# An antibody Fv against a gammaproteobacterial transporter

The target is a transporter from Gammaproteobacteria, or possibly one domain of it: MAQSDVTKEEKYAGIEITVNVNQASAQELADLLSGVGIKKAEAIIEYRKQNGDFKNADDLVNVKGIGSATLEKNRERIEL

The starting antibody has these variable domains: VH: DVQLQESGPGLVKPSQSLSLTCTVTGYSITSVAFWNWIRQFPGNELEWMGYINSVGYTLYNPSLKSRISITRDTSKNQFFLQLNPVTTEDTATYYCARDTNDDYDFDYWGQGTLVTVSA VL: DIKMTQSPSLMSASPGEKVTMTCSASSSIDYVYWYQQKPRSSPKPWIYLTSNLASGVPARFSGSGSGTSYSLTISSMEAEDAATYYCQQDDLTTMTFGAGTKLEIK

Here is the predicted structure of the unmutated complex.
């Protein structure tokens, strides 16, 4: 209820959290990936529905709106 | 030194298929990019039609989705537009354009090619 | 679909005048892109991400705005600035253009 005062990174500071980009929901992606809001998370979901599972983290740059800077910021959080 | 060049027939009959080629030089179409078709009607209105990305994923304007196909030939460094069937309302100048998923949308455009749909 | 409405559709300015044209979105967007097009030429990137000048664009141009309201400004009109300017939005699923503002030199 009061979690709106804490950013995702602050909430999970010191805990190694990953997200499976082939299985996660749009909301889970938006919650766990820095610089990825709900619109970008939905683009990831739509891409994998049509193009199949990502084979490596680098494949995320093929999603419009996910550039290399966003990928590198999240690289250690991305699980396949 | 990136260049895009549209080619194809300038006249197409109604109910038939429009087919265009974009030839890309100075950049591989398999490098990270989104390869777009955009058209401009005689009244100067611009319409984004769709793209194919560096791995072959496509996204189309919903208004065209039943009629449009974008494909590529990576060995020739070309991508293609097919619009079928066409009507006179499809008369336009057709551009191809690159988007590198970076600061710009549509950073390089071809010169455009006029396609007239007429009986 | 997000509709982009440009105003005015046509305007004129004398050399040295300040020019402002507007672009309105039917719902809130994060950025606009602007393109300059001259007759018999393809559109050129002009302003990206609302306020950044594309390569080679003169410093007299600027862009601003947020939410649903955006503008392109020329601080002092020059004859070479006569062109049609288009705004464009990108919501990651579609890209839509305004109908353009044609700017003429007096």
């Amino acid at each position: 209820m009061a979690q709106s005062d804490v950013t995702k990174e602050e909430k999970y500071a010191g805990i190694e959290i990953t997200v499976n980009v082939n299985q996660a929901s749009a909301q889970e992606l938006a919650d766990l990936l820095s610089g990825v809001g709900i619109k970008k998370a939905e683009a990831i979901i739509e891409y994998r529905k049509q193009n199949g599972d990502f084979k490596n983290a680098d494949d995320l740059v093929n999603v419009k709106g996910i550039g290399s800077a966003t990928l590198e910021k999240n690289r250690e959080r991305i699980e396949l | 030194d990136v260049q895009l060049q549209e080619s194809g027939p300038g006249l197409v009959k109604p109910s038939q298929s429009l087919s265009l080629t974009c030839t890309v030089t100075g950049y591989s179409i398999t490098s990270v990019a989104f390869w777009n078709w955009i058209r401009q009607f005689p009244g100067n209105e611009l319409e984004w039609m769709g793209y194919i990305n560096s791995v072959g994923y496509t996204l189309y304007n919903p208004s065209l989705k039943s009629r449009i196909s974008i494909t590529r030939d990576t060995s020739k460094n070309q991508f293609f537009l097919q619009l079928n069937p066409v009507t006179t309302e499809d008369t336009a100048t057709y551009y191809c354009a690159r988007d590198t998923n970076d600061d710009y949308d549509f950073d390089y455009w071809g010169q455009g090619t006029l396609v007239t749909v007429s009986a | 679909d997000i509709k982009m409405t440009q105003s005015p559709s046509l305007m004129s300015a004398s050399p040295g005048e300040k020019v402002t044209m507007t672009c309105s979105a039917s719902s809130s967007i994060d950025y606009v892109y602007w393109y300059q097009q001259k007759p018999r030429s393809s559109p050129k990137p002009w302003i990206y991400l609302t306020s950044n000048l594309a390569s080679g664009v003169p410093a007299r141009f600027s862009g601003s705005g947020s939410g649903t309201s955006y503008s392109l400004t020329i601080s002092s009109m020059e004859a070479e600035d006569a062109a049609t300017y288009y705004c464009q939005q990108d919501d990651l699923t579609t890209m839509t253009f305004g109908a353009g503002t044609k700017l003429e030199i007096k």

All structures and binding effects described here come from computation, with no measurement behind them. Antibody residues carry H: or L: for the heavy or light chain, and target residues have no prefix. Numbering is sequential along each chain.

The site combines helical residues, including K39, K40, Y47, Q50, V61 and N62, with a loop from V63 to G67. At the start, K64 forms salt bridges with H:D99, H:D105 and L:D90, while H:N101 hydrogen-bonds to the backbone around it. H:Y57 rests against Y47 and Q50, and L:L92 against K39, K40 and K64. Each candidate is made from, and compared with, the best design so far, called the working design.

## The K64 pocket and its rim

The first candidate, H:Y57R/H:D99R/H:D105L, is predicted to weaken binding sharply. No reliable pose emerges. It removes the CDR-H2 ring lying on Y47 and Q50 and both CDR-H3 acids paired with K64. Arginine near that lysine could repel it, but the three effects cannot be separated.

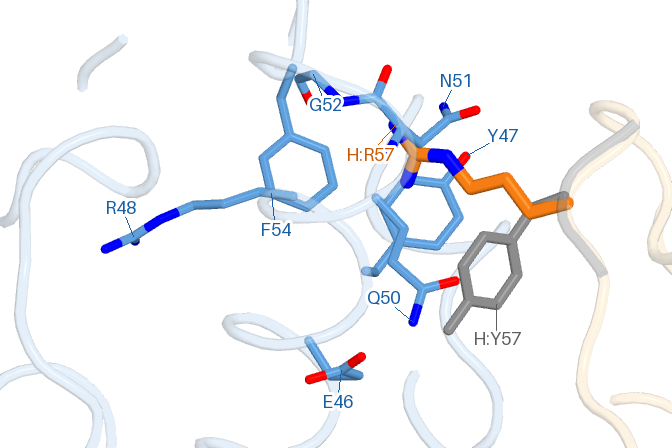
H:Y57R, laid onto the earlier pose near Y47, Q50 and N51, with the old side chain gray, the new one orange and target residues blue. Dashes in these pictures mark polar contacts in a single prediction; the description keeps to bonds found in a majority of the models.

H:Y104G/H:D105G/L:Y31D leaves predicted binding about the same and is not kept. Neither tyrosine has a steady target contact, nor does either replacement. Glycine at H:105 gives up a salt bridge to K64, which suggests that the lysine does not need all its acidic partners.

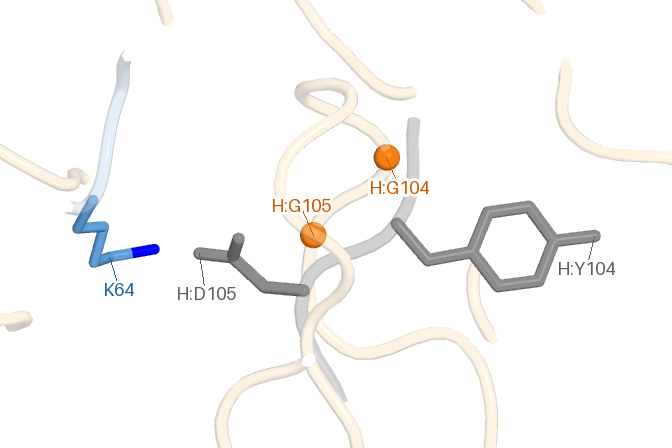
H:D105G and H:Y104G, shown with target K64.

A large loss of binding is predicted for H:V32K. The CDR-H1 valine packs against V61, whereas the lysine only grazes it. The pose also shifts: H:T58 and H:L59 gain contacts with N51, E46 and Q50, but H:F34 and H:S54 lose theirs with N62, and H:Y57 leaves Q50. In this setting, the longer, charged side chain seems to unsettle the fit.

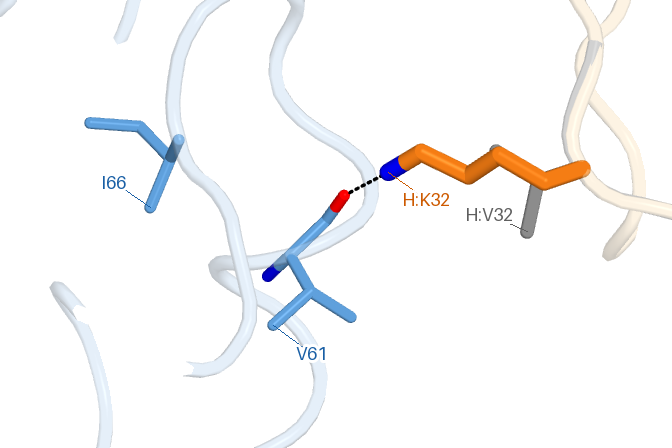
H:V32K near V61 and I66, with the old binder laid onto the new pose.

H:D99A is predicted to strengthen binding and becomes the working design. Alanine gives up the salt bridge and scarcely reaches K64, and L:M95 also loses its packing there. Meanwhile H:N101 gains packing against G65, I66 and G67. Burying a carboxylate costs it its water, so removing a surplus one may help, and the smaller residue may let CDR-H3 settle against the target loop.

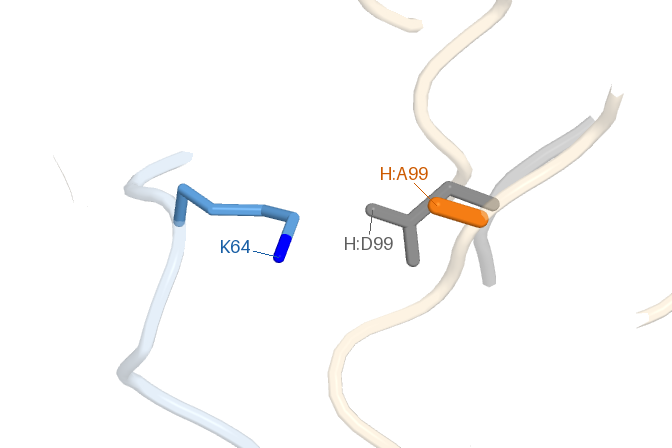
H:D99A, shown with target K64.

With H:A99V/H:N101D/L:S28E, predicted binding weakens greatly, and the complex cannot be placed with confidence. L:S28 has no steady contact to lose, and valine adds bulk beside K64. The likeliest culprit is H:N101D, since aspartate cannot donate hydrogen bonds to backbone carbonyls as asparagine can, although this candidate does not isolate it.

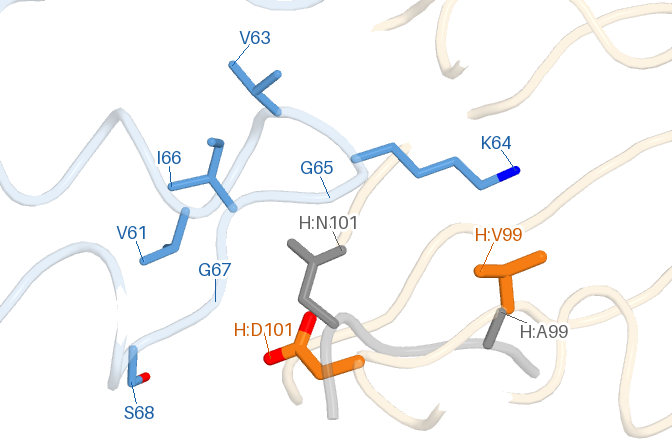
H:N101D and H:A99V beside V61 and the V63–G67 loop.

## The helical surface from K39 to N51

H:V32A/H:Y57E/H:D105N is also predicted to weaken binding severely, with no dependable pose. It shortens the side chain on V61, neutralizes a partner of K64, and replaces the ring on Y47 and Q50 with an acid not far from E46. Any of these could contribute.

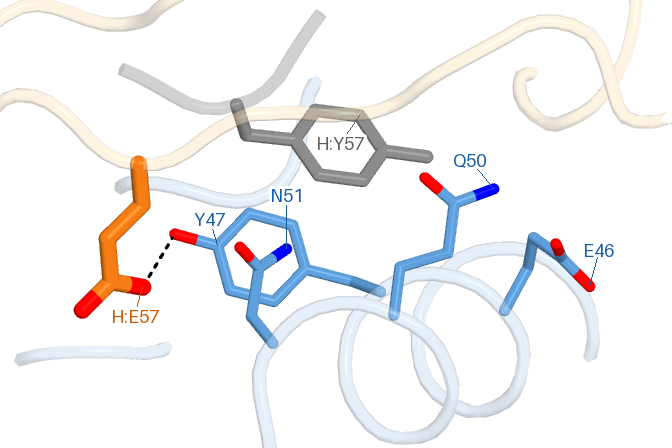
H:Y57E near E46, Y47, Q50 and N51.

The single mutation H:Y57Q brings a steep drop in predicted binding. Glutamine still packs on Y47 but trades Q50 for N51. New hydrogen bonds form from H:Y51 to the K64 backbone and from H:N53 to Y47, while H:V32 leaves V61, H:S54 releases N62, and H:N101 loses its bond to V63. The flat ring may therefore help to position the rest of the interface.

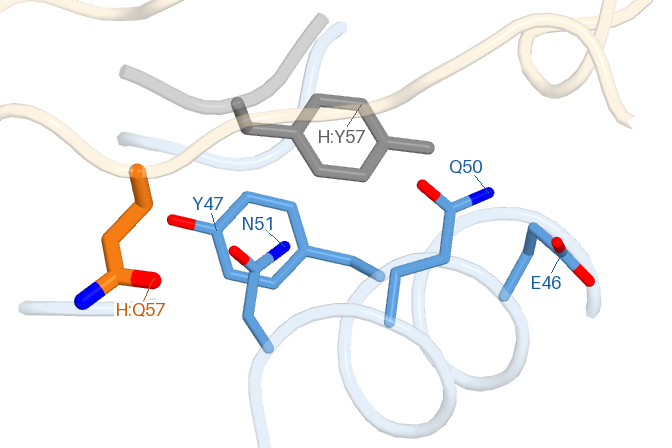
H:Y57Q beside Y47, Q50 and N51.

For H:V55T/H:T58Y/L:L92E, the prediction is much weaker binding. The heavy chain actually gains contacts: H:T55 stays on N62 and hydrogen-bonds to Y47, and H:Y58 packs on Q50 and forms a backbone hydrogen bond with it. In CDR-L3, however, glutamate keeps only K39 of the lysines that leucine touches, and forms no salt bridge. Lost nonpolar packing is a plausible cause, though the mutations are not separated.

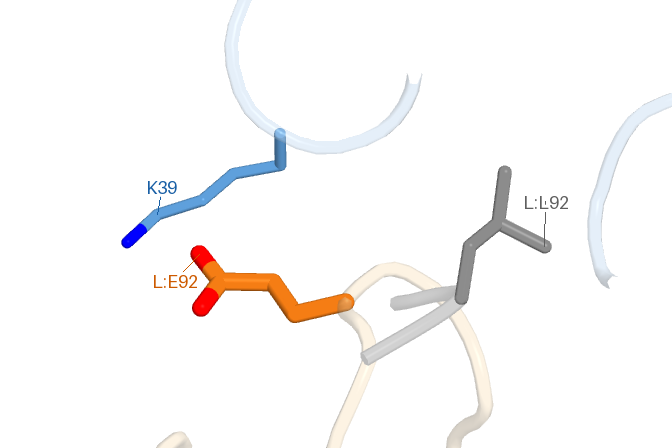
L:L92E near K39, with the old binder laid onto the new pose.

H:Y57W is predicted to weaken binding substantially. Tryptophan retains the packing on Y47 and Q50, reaches N51 and adds a hydrogen bond to Q50, so the contacts do not explain the loss. Taken with the glutamine result, it suggests that tyrosine's particular size and shape matter.

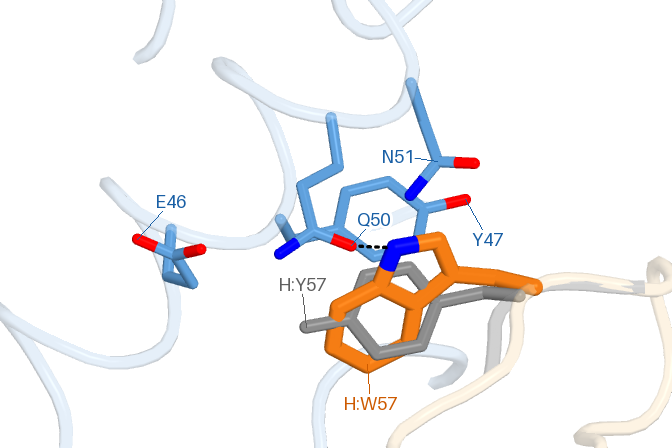
H:Y57W beside Y47, Q50 and N51.

Predicted binding falls a long way with L:L92T. Leucine packs against K39, K40 and K64, while threonine only brushes them and G65. Lysine carries a long hydrocarbon stem beneath its charge, and a short, polar side chain probably covers those stems poorly.

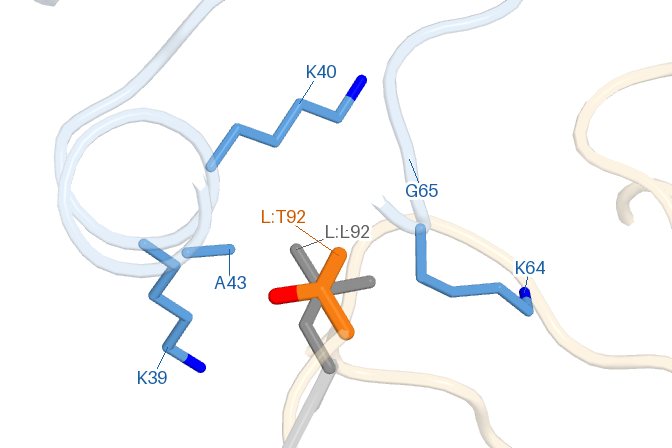
L:L92T among K39, K40, K64 and G65.

## The V63–G67 loop and its neighbors

On its own, H:N101D is predicted to weaken binding drastically and yields no trustworthy pose. The asparagine hydrogen-bonds to the backbone of V61, V63, G65 and I66. Aspartate has nearly the same shape, but replaces the amide donor with a negative charge that backbone carbonyls would likely repel. This mutation could by itself account for the earlier loss with H:A99V/H:N101D/L:S28E.

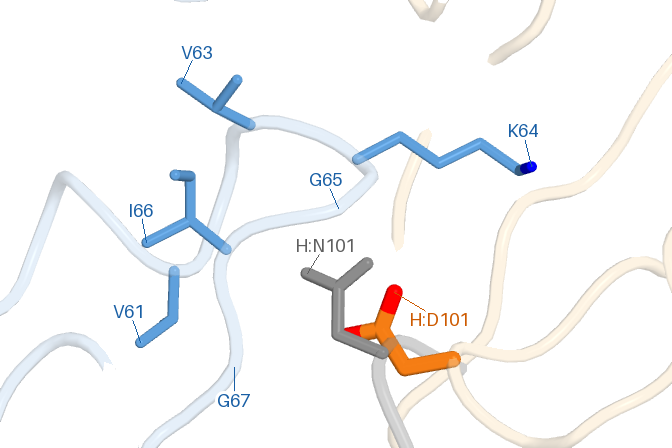
H:N101D beside V61, V63, G65 and I66.

H:N53W/H:N101M/L:D30G gives far weaker predicted binding, again without a settled pose. L:D30 has no steady contact, but both asparagines bond to target backbone, H:N53 at N62 and H:N101 along the loop. Methionine cannot reproduce the amide's bonds, and tryptophan is much bulkier. Their separate costs are unknown.

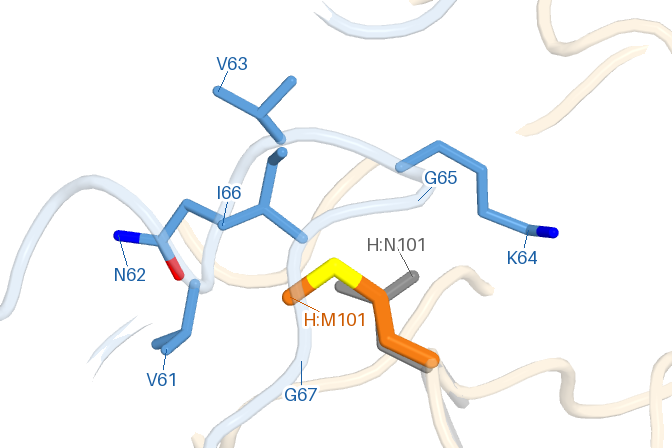
H:N101M, laid onto the earlier pose beside V61 through G67.

H:Y51E is predicted to weaken binding heavily. In the working design this CDR-H2 tyrosine only skims K64, and the mutant has no reliable pose, so contacts explain little. The ring may support the pocket wall, or another acid may be costly to bury there.

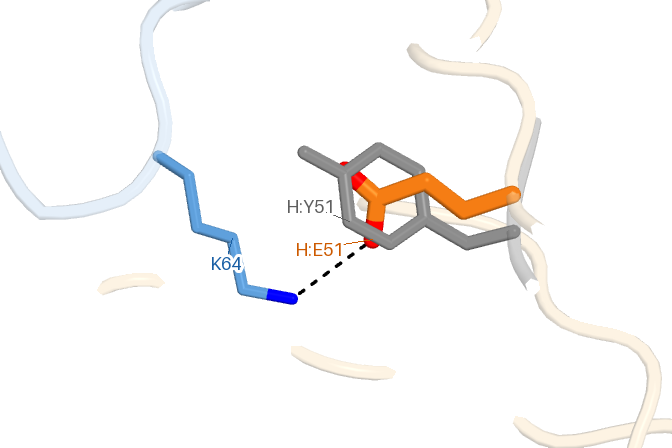
H:Y51E, shown with target K64.

## The edges of the site

H:V32K/H:T58E/L:L92Y is predicted to strengthen binding and takes over as the working design. L:Y92 keeps leucine's packing on K39, K40 and K64 and extends it to G65. Nearby, the L:S28 backbone gains a hydrogen bond to K39 and L:T93 packs on A43, although H:S54 loses its bond to N62. H:E58, like the threonine before it, hardly meets Q50.

H:K32 now packs on V61, despite its poor result alone, so its effect appears to depend on context. The broad tyrosine ring lying along the lysine stems is an attractive explanation for the gain, but no candidate tests it separately.

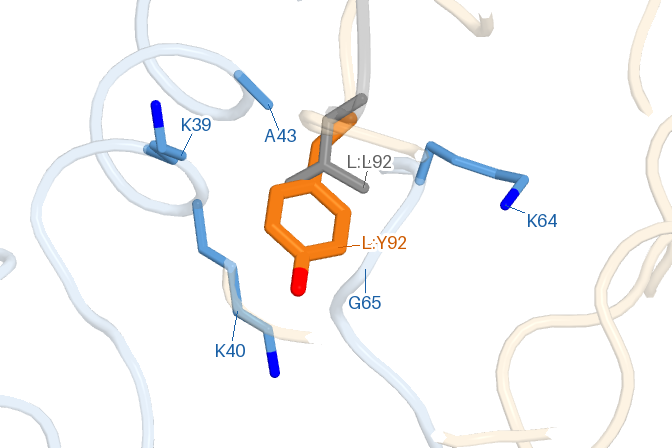
L:L92Y among K39, K40, K64 and G65.

Stronger binding is predicted for H:L59Q/H:D105G/L:I29S, and all three mutations are carried forward. H:59 exchanges a glancing contact with Q50 for one with E46, and L:29 remains at the fringe of K39. Glycine at H:105 removes the salt bridge to K64, and L:M95 regains its packing on that lysine. A less crowded, less charged pocket may help, but H:D105G also appeared in a neutral combination, so it cannot take the credit alone.

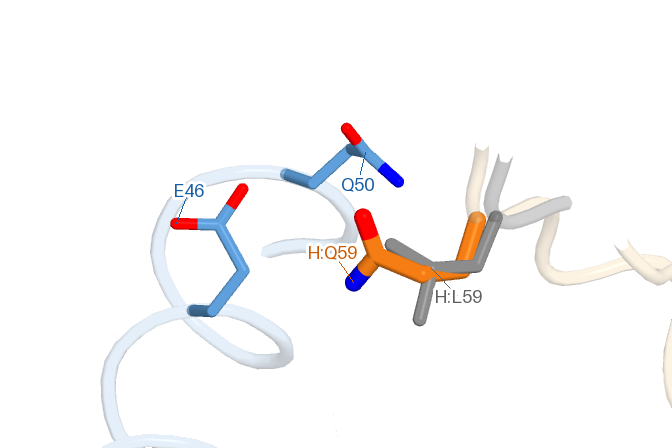
H:L59Q near E46 and Q50.

## What the target asks of a binder

The best design overall is predicted to bind far more strongly than the start, and its modelled interface is a confident one. It carries H:V32K/H:T58E/H:L59Q/H:D99A/H:D105G/L:I29S/L:L92Y.

Its sequences are: VH: DVQLQESGPGLVKPSQSLSLTCTVTGYSITSKAFWNWIRQFPGNELEWMGYINSVGYEQYNPSLKSRISITRDTSKNQFFLQLNPVTTEDTATYYCARATNDDYGFDYWGQGTLVTVSA VL: DIKMTQSPSLMSASPGEKVTMTCSASSSSDYVYWYQQKPRSSPKPWIYLTSNLASGVPARFSGSGSGTSYSLTISSMEAEDAATYYCQQDDYTTMTFGAGTKLEIK

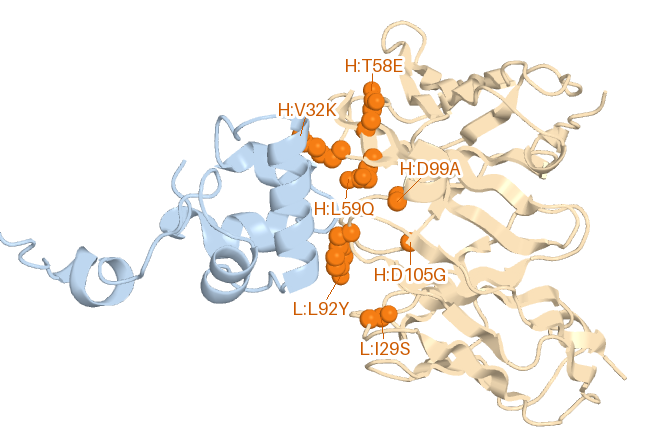
The final complex, with the target pale blue, the binder pale orange and side chains that differ from the start as orange spheres.

The predictions favor a pocket that surrounds K64 with packing from H:F34, H:Y51, L:Y92 and L:M95, with L:D90 as its salt-bridge partner. H:F34, L:M95 and L:D90 are never mutated, so their roles rest on the modelled contacts. Alanine is preferred to aspartate at H:99, and glycine is acceptable at H:105.

They also favor asparagine at H:101, whose neutral amide suits the backbone from V61 to I66, and tyrosine at H:57 against Y47 and Q50. L:92 appears to need a sizeable, largely nonpolar side chain, such as leucine or tyrosine, across K39, K40 and K64. Around V61 and N62, the final design keeps the H:N53 hydrogen bond and H:V55 packing, while H:K32 packs on V61 and bonds to N62, an arrangement supported only alongside the other mutations.

The predictions argue against acids at H:101 or H:51, glutamine or tryptophan at H:57, and a short polar residue at L:92. Although this site is rich in lysine, they favor close packing and well-matched backbone hydrogen bonds over additional negative charge around K64.